# Reading an Antibody Interface One Replacement at a Time

The most distinctive residue of this site is a lysine on a target strand, held by three light-chain residues at once. Around it lie more lysines, two acidic residues, and small patches of glycine, valine and isoleucine. A binder here must satisfy charge and polarity while finding the few places where greasy side chains can rest.

The target is a DUF5666 domain-containing protein from Verrucomicrobiae, and the binder is an antibody Fv. Everything said here about structure and binding, outcomes included, is computed rather than measured.

Target sequence: MKKLIALAAALMVANASYAGCGLKVPVSGEVKAYSAEKKELTVGTTAVTLAATVKITDAQGKEVKAADLVGKKVTVSTDKHNKKGESVAIQK

Starting design: VH: EVQLVESGGGLVQPGGSLRLSCAASGFYISKDFIHWVRQAPGKGLEWVASIYDKNGFTSYADSVKGRFTISADTSKNTAYLQMNSLRAEDTAVYYCARNPVLEKNGIIYLANYFDYWGQGTLVTVSS VL: DIQMTQSPSSLSASVGDRVTITCRASQSIDSFLAWYQQKPGKAPKLLIYSANKLQSGVPSRFSGSRSGTDFTLTISSLQPEDFATYYCQQQFNYPYTFGQGTKVEIK

Structure prediction before any mutation:
């Protein structure tokens, strides 16, 4: 009973630290390219695959299309675990 | 043929305002980036502002932010630079330039060059 | 901000000379560098883009190269119409910055 609880707690801490920590990794810079086929946004030299549920907004919070991001300064919030872009915001 | 023509330059006192125009022909300004670049007498080139009118995107150099406003009127195919609270260091020739948005192999990207420039318009800020 | 350090500030050369102008970026800009020519009273004219690609209509005596953050514009045999000021520009990230220019004069 104690060994099972301790092992489950250790696995939950490891899983929480890696899979479920909810950490976001920002990628900021100018958008250089967009591929609709790959759902891939190139920010500076970093290629970011966008999540299917991605939210893309202008500086006022209005929704914009990924294809219209090219040449704009953005911040992409990526999930640390799966590396996908979950939101893209045009910088003020 | 692609052309850009600036106008609206002149002599103005410090604290004054001017509005520059950049009239485009041979392409639609709504499809590309337009930049303003200035050059003080005997000095180098300085990027000032950018517009991509499709989504109302604008960006400004820190030296002009809050004082200058870039805009566009697609019905006249013309970009504008409204310059307020002018200072002596704003004295320069002001150019507008085209920066094309391109597509190749299904990938949309901003070109890394300004391919067409206007002739420039002189703004002198002096007492 | 990315600084572009251009050298020399000026040079004197004769028709037929090989001219080399250098530009160094303060950080990596990949190949997002353009070269412009500007004659007195005129707007800049694009010569080279993407560090080494010749713009349409530009004579083949102009060439560009990159080694890391160092970029070079070469005029293989200087012509009378090439006496001008030359600028590099990075377009990797805002603000888009220019070198201070290199004036090429008749010797």
């Amino acid at each position: 009973m104690k060994k099972l609880i301790a092992l489950a707690a250790a696995l939950m801490v490891a899983n929480a630290s890696y899979a479920g920590c909810g950490l976001k990794v920002p990628v900021s810079g100018e958008v250089k390219a967009y591929s609709a086929e790959k759902k891939e946004l190139t920010v500076g030299t970093t290629a970011v695959t966008l999540a299917a549920t991605v939210k893309i907004t202008d500086a006022q919070g209005k929704e914009v299309k990924a294809a219209d991001l090219v040449g704009k300064k953005v911040t992409v919030s990526t999930d640390k675990h799966n590396k996908k872009g979950e939101s893209v915001a045009i910088q003020k | 043929e692609v052309q850009l023509v600036e106008s609206g330059g002149g002599l103005v006192q410090p604290g004054g305002s001017l509005r520059l125009s950049c009239a485009a022909s041979g392409f639609y300004i709504s499809k590309d980036f337009i930049h303003w670049v200035r050059q003080a007498p005997g000095k180098g080139l300085e990027w000032v502002a950018s517009i991509y009118d499709k989504n109302g995107f604008t960006s400004y150099a820190d030296s002009v932010k809050g004082r200058f406003t870039i805009s566009a009127d697609t019905s006249k195919n013309t970009a504008y630079l409204q310059m307020n609270s002018l200072r002596a260091e704003d004295t320069a020739v002001y150019y507008c330039a085209r920066n094309p948005v391109l597509e190749k192999n299904g990938i949309i990207y901003l070109a890394n060059y300004f391919d067409y420039w206007g002739q420039g318009t002189l703004v002198t800020v002096s007492s | 901000d990315i600084q572009m350090t251009q050298s020399p500030s000026s040079l004197s050369a004769s028709v037929g000379d090989r001219v080399t102008i250098t530009c160094r970026a303060s950080q990596s800009i990949d190949s997002f560098l353009a070269w412009y020519q500007q004659k007195p009273g005129k707007a800049p004219k694009l010569l080279i883009y993407s560090a080494n690609k010749l713009q349409s209509g530009v004579p083949s005596r102009f060439s560009g190269s990159r080694s890391g953050t160092d970029f070079t514009l070469t005029i293989s045999s200087l012509q009378p119409e090439d006496f001008a000021t030359y600028y590099c520009q990075q377009q990797f990230n805002y603000p888009y910055t220019f070198g201070q220019g290199t004036k090429v004069e008749i010797k």

Binder residues carry the prefix H: (heavy chain) or L: (light chain), and numbering runs sequentially along each chain. Residues without a prefix belong to the target.

The distinctive lysine is Lys32. In the starting model, L:Phe32 lies against it, and the backbones of L:Gln91 and L:Phe92 hydrogen bond to it. On the heavy-chain side, H:Lys54 forms a salt bridge with Asp68, H:Phe33 covers Val70 and Gly71, and H:Phe57 rests on Lys72 and Ile90. The long CDR-H3 loop reaches Ala33, Tyr34, Ala67, Val70 and Gly71.

Each variant is compared with the parent, the best design so far. A variant becomes the new parent only if it is predicted to be better.

## 1. L:Q91L

The replacement L:Q91L, in CDR-L3, leaves the modelled interface level with the parent, which stays in place. Before and after, the contact is the same: the backbone of residue 91 hydrogen bonds to Lys32. Since the side chain makes no recorded contact, trading a polar one for a greasy one probably matters little.

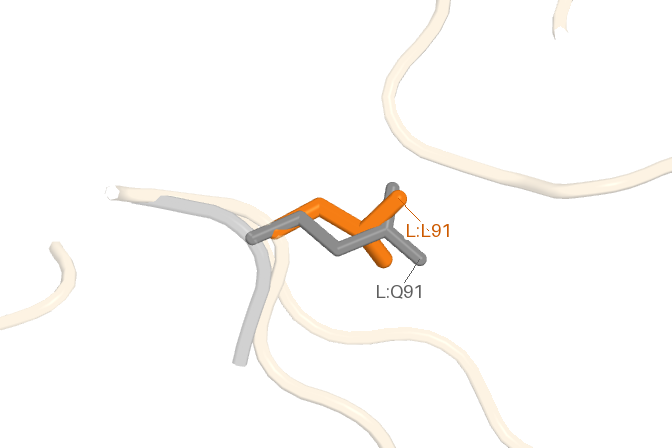
Close-up of L:Q91L, with the old side chain gray, the new one orange and target residues in blue, though none is close enough to be drawn here. The close-ups each come from a single predicted structure, whose polar contacts are dashed; the text follows the consensus of the predictions, so the two can differ.

## 2. L:N93Q

With L:N93Q, also in CDR-L3, the modelled interface deteriorates, and the parent is kept. Both the old asparagine and the new glutamine only graze Glu30 and Lys32. Elsewhere, H:Asn55 even gains a side-chain hydrogen bond to the backbone of Asp68 and a contact with Lys72. The contacts therefore do not explain the decline.

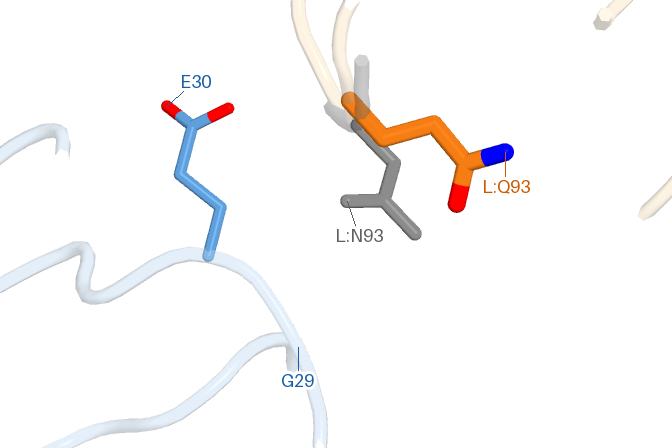
Close-up of L:N93Q beside target residues Gly29 and Glu30.

## 3. H:F33D

The variant H:F33D changes CDR-H1, and its modelled interface deteriorates greatly. The parent remains. H:Phe33 rests on Val70 and Gly71, but with aspartate the model no longer places the binder reliably, so there are no new contacts to interpret. A likely reason is that a small, charged side chain is a poor substitute for an aromatic ring against Val70.

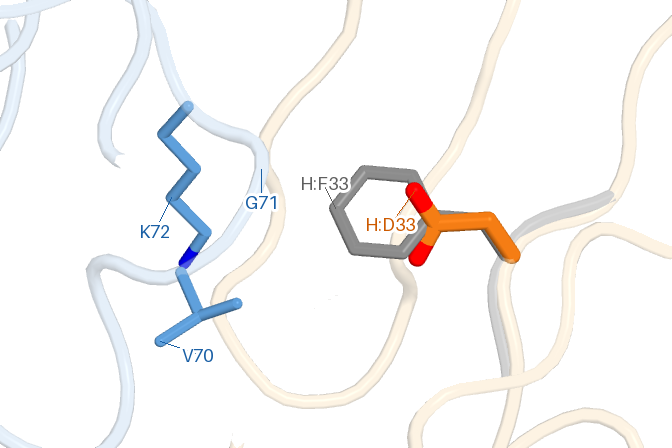
Close-up of H:F33D, the variant laid onto the earlier design's pose, near Val70, Gly71 and Lys72.

## 4. H:F33N

At the same position, H:F33N also makes the modelled interface deteriorate, though less severely than aspartate does, and the parent does not change. Asparagine keeps no steady contact with the target, so the cover over Val70 and Gly71 is gone. A new backbone-to-backbone hydrogen bond between H:Leu110 and Lys32 does not make up for it. Asparagine is polar but uncharged, which may be why it is the milder loss of the two.

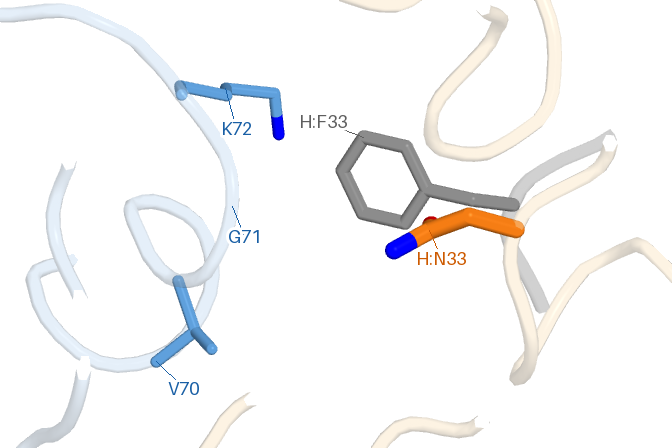
Close-up of H:F33N near Val70, Gly71 and Lys72.

## 5. H:F57Y

The modelled interface improves with H:F57Y, in CDR-H2, and this variant becomes the new parent. Tyrosine keeps the phenylalanine's contacts with Lys72 and Ile90, and its side chain adds a hydrogen bond to the backbone of Lys73. H:Phe33 loses its contact with Val70 in the same model. The gain plausibly comes from adding a polar hydroxyl while keeping the aromatic ring.

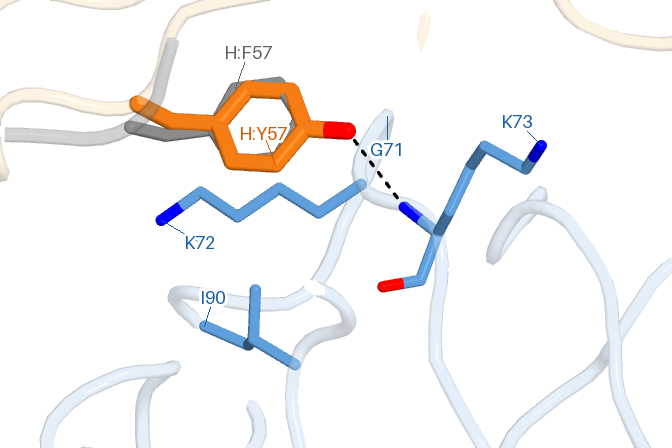
Close-up of H:F57Y with Gly71, Lys72, Lys73 and Ile90.

## 6. L:D30G

Replacing the aspartate in CDR-L1 with glycine, L:D30G, makes no real difference to the modelled interface, and the parent stays. L:Asp30 sits at the edge, only just reaching Thr45, and glycine makes no steady contact at all. So slight a contact probably contributes little to predicted binding.

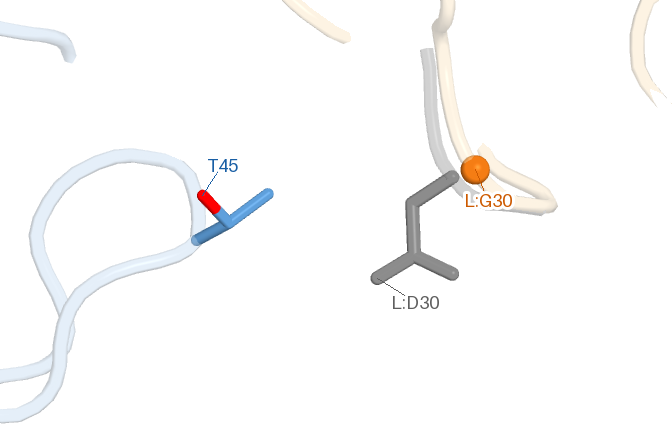
Close-up of L:D30G near Thr45.

## 7. L:F92L

The replacement L:F92L, in CDR-L3, yields a modelled interface on a par with the parent, so nothing is carried forward. Phenylalanine touches Lys32, Gly44 and Thr45, and its backbone hydrogen bonds to Lys32. Leucine keeps only the contacts with Gly44 and Thr45.

Other residues gain: H:Ile107 meets Ser35, H:Leu110 forms a backbone-to-backbone hydrogen bond with Lys32, and the backbone of L:Tyr94 bonds to Glu30. These gains may offset what is lost at Lys32.

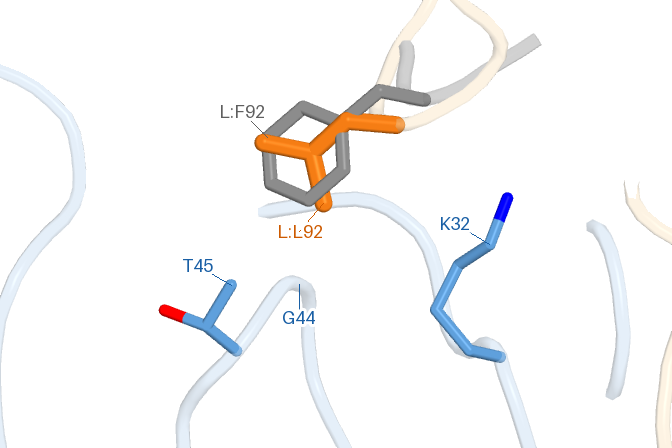
Close-up of L:F92L with Lys32, Gly44 and Thr45.

## 8. L:Y94T

With L:Y94T, again in CDR-L3, the modelled interface improves, and the variant is the next parent. Tyrosine rests on Glu30 and Lys73, and its side chain hydrogen bonds to the backbone of Gly71. Threonine gives these up, but its backbone hydrogen bonds to both Glu30 and Lys73, and it makes a further hydrogen bond to Lys73. H:Leu110 also gains a backbone-to-backbone bond with Lys32. A small polar residue seems to suit this charged neighborhood better than a bulky ring.

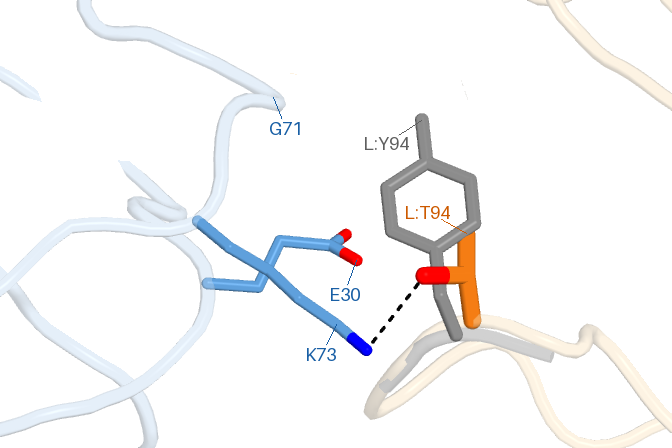
Close-up of L:Y94T with Glu30, Gly71 and Lys73.

## 9. H:K54Y

The variant H:K54Y, in CDR-H2, ranks about equal to the parent, which is retained. Lysine both touches Asp68 and pairs with its opposite charge. Tyrosine keeps the touch but cannot form the salt bridge, and H:Asn55 loses its hydrogen bond to Lys72. That the modelled interface holds up suggests that contact with Asp68 can partly stand in for charge pairing.

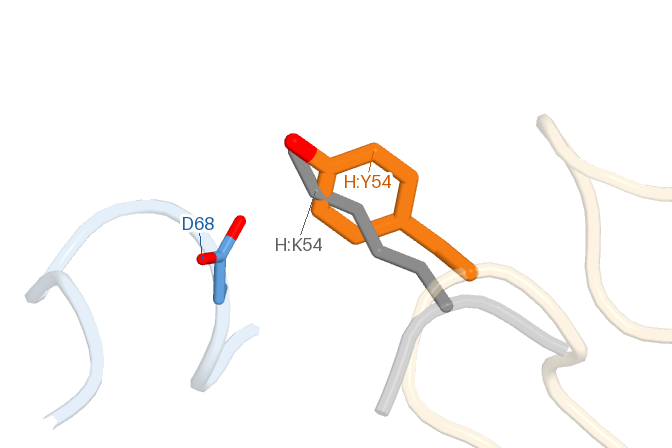
Close-up of H:K54Y beside Asp68.

## 10. L:F92L

L:F92L returns, now on a parent that carries L:Thr94, and this time the modelled interface improves. The variant becomes the parent. Leucine keeps the backbone hydrogen bond to Lys32 and the contact with Gly44, while giving up Thr45. L:Asn93 now rests on Glu30, and H:Lys54 keeps its salt bridge with Asp68 but loses its other contact there.

The two parents differ only at L:94, so the value of leucine appears to depend on that neighbor. The smaller threonine may leave the loop freer to settle.

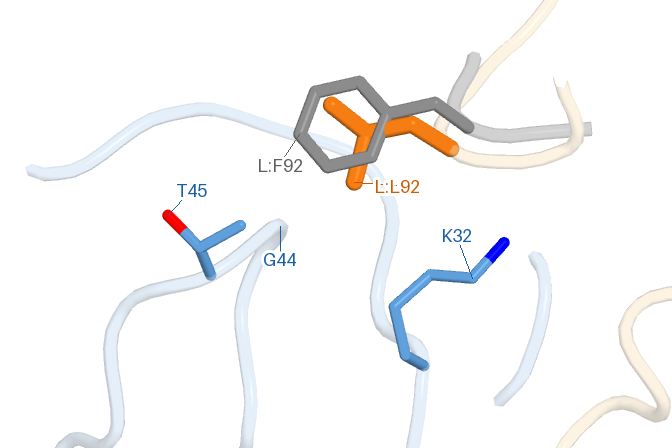
Close-up of L:F92L with Lys32, Gly44 and Thr45.

## 11. H:L110P

In CDR-H3, H:L110P causes the modelled interface to deteriorate greatly, and the parent stands. Leucine rests on Gly71 and shares a backbone-to-backbone hydrogen bond with Lys32. Proline touches Lys32 and Val70 instead, without that bond.

The disturbance spreads into CDR-H2. H:Lys54 loses its salt bridge and H:Tyr57 its bond to the backbone of Lys73, while H:Asn55 trades Lys72 for Asp68 and the backbone of Val70. Proline's rigid ring probably disfavors the loop shape that the parent uses.

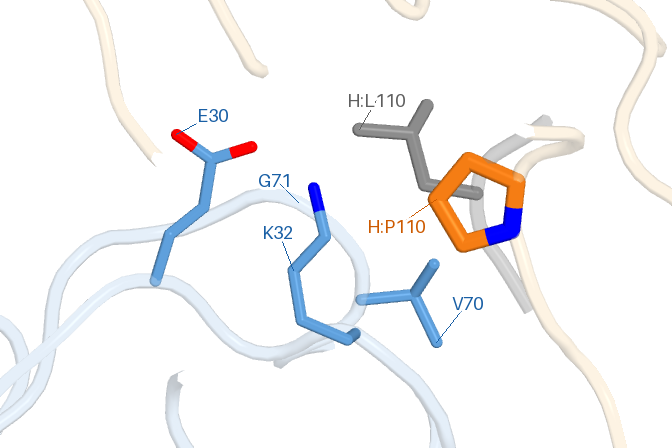
Close-up of H:L110P with Glu30, Lys32, Val70 and Gly71.

## 12. L:N93I

The replacement L:N93I, in CDR-L3, brings no clear change in the modelled interface, and the parent is kept. Asparagine rests on Glu30, whereas isoleucine reaches Gly29, Glu30 and Lys73. More contacts do not mean a better prediction here, perhaps because a greasy side chain gains little beside charged ones.

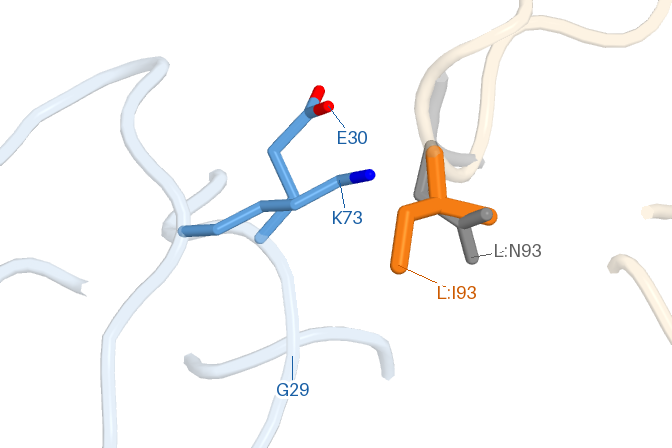
Close-up of L:N93I with Gly29, Glu30 and Lys73.

## 13. H:N112T

Changing asparagine to threonine in CDR-H3, H:N112T, leaves the modelled interface essentially as it was, and the parent stays. Neither residue makes a steady contact with the target. A swap between two modest polar side chains away from the contact surface would be expected to matter little.

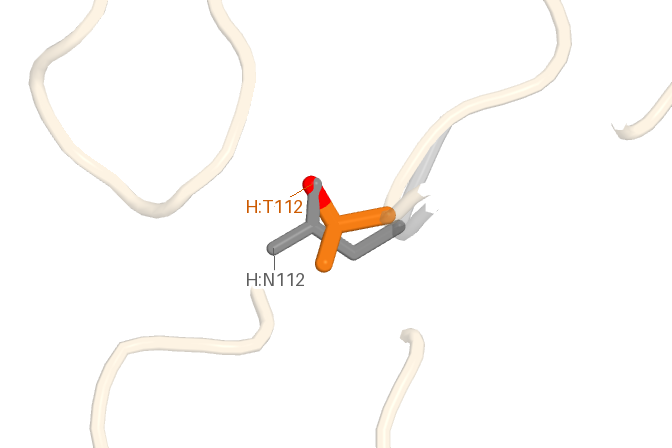
Close-up of H:N112T, with no target residue close enough to be drawn.

## 14. H:Y57D

The variant H:Y57D, back in CDR-H2, makes the modelled interface deteriorate, so the parent is unchanged. Aspartate still touches Lys72 but loses Ile90 and the hydrogen bond to the backbone of Lys73. Nearby, the H:Lys54 salt bridge disappears, H:Leu110 leaves Gly71, and H:Asn55 shifts its hydrogen bond from Lys72 to the backbone of Asp68. Negative charge near lysines sounds attractive, but aspartate is probably too small and too polar to replace the ring beside Ile90.

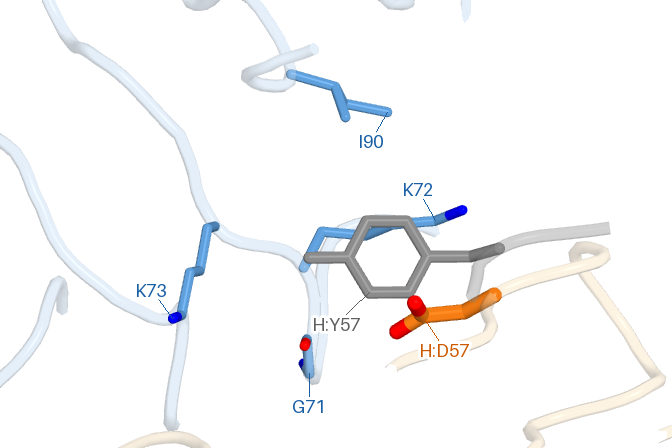
Close-up of H:Y57D with Gly71, Lys72, Lys73 and Ile90.

## 15. L:Q91L

L:Q91L is tried again on the current parent, and the modelled interface once more stays level, so the parent is retained. The backbone hydrogen bond to Lys32 persists with either side chain. As before, the side chain itself seems to carry little of the predicted binding.

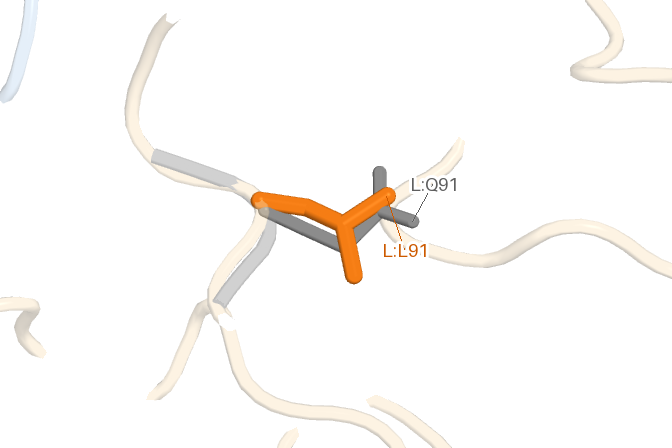
Close-up of L:Q91L, with no target residue close enough to be drawn.

## 16. L:Q91D

The replacement L:Q91D gives a modelled interface roughly equal to the parent's, and the parent holds. The backbone bond to Lys32 survives this change too. Around it, L:Asn93 exchanges its contact with Glu30 for a side-chain hydrogen bond to that residue's backbone, and L:Thr94 loses its hydrogen bond to Lys73. These small shifts may roughly cancel.

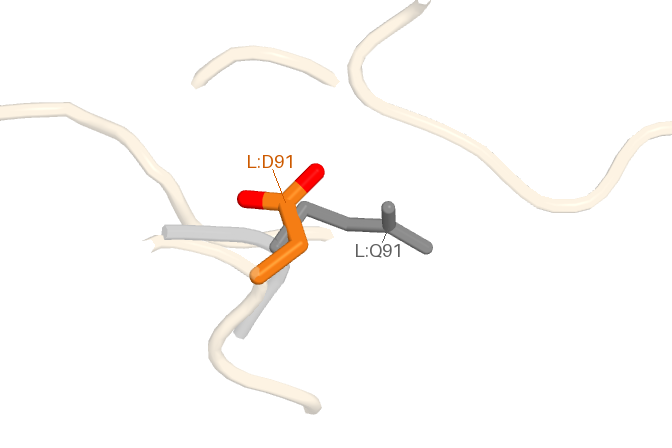
Close-up of L:Q91D, with no target residue close enough to be drawn.

## The design that emerges

The overall best is the parent established by the second L:F92L variant. It carries H:F57Y, L:Y94T and L:F92L, and its modelled interface is far better than the starting design's.

Final design: VH: EVQLVESGGGLVQPGGSLRLSCAASGFYISKDFIHWVRQAPGKGLEWVASIYDKNGYTSYADSVKGRFTISADTSKNTAYLQMNSLRAEDTAVYYCARNPVLEKNGIIYLANYFDYWGQGTLVTVSS VL: DIQMTQSPSSLSASVGDRVTITCRASQSIDSFLAWYQQKPGKAPKLLIYSANKLQSGVPSRFSGSRSGTDFTLTISSLQPEDFATYYCQQQLNTPYTFGQGTKVEIK

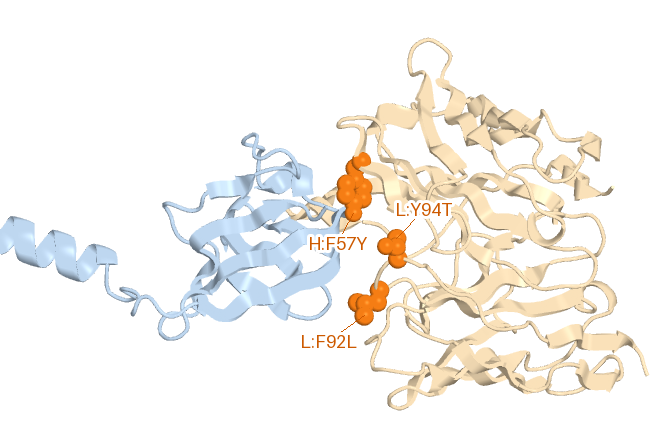
The whole final complex, target pale blue and binder pale orange, with the side chains that differ from the start as orange spheres.

## What this target wants from a binder

On the heavy chain, the predictions favor an aromatic residue at H:33, over Val70 and Gly71; both polar substitutes fare worse, the charged one most of all. At H:57 they favor tyrosine, which combines a ring against Lys72 and Ile90 with a hydrogen bond to the backbone of Lys73. Phenylalanine ranks lower there, and aspartate is one to avoid. H:110 favors leucine, and proline is strongly disfavored. At H:54, lysine and tyrosine are predicted to serve about equally well, so the salt bridge with Asp68 looks helpful but not essential.

On the light chain, the predictions favor small, polar threonine over tyrosine at L:94, between Glu30 and Lys73. Leucine is favored at L:92 once that threonine is present, but with tyrosine there it only matches phenylalanine. L:91 contributes through its backbone bond to Lys32, and its side chain can be polar, greasy or acidic with little predicted effect. L:93 is harder to read: glutamine hurts in the starting design, while isoleucine is neutral in a later one.

Single replacements at L:30 and H:112 change little. H:Ile108, H:Tyr109, L:Phe32 and L:Tyr96 also touch the target in the model, but none of them is varied here, so their importance remains open.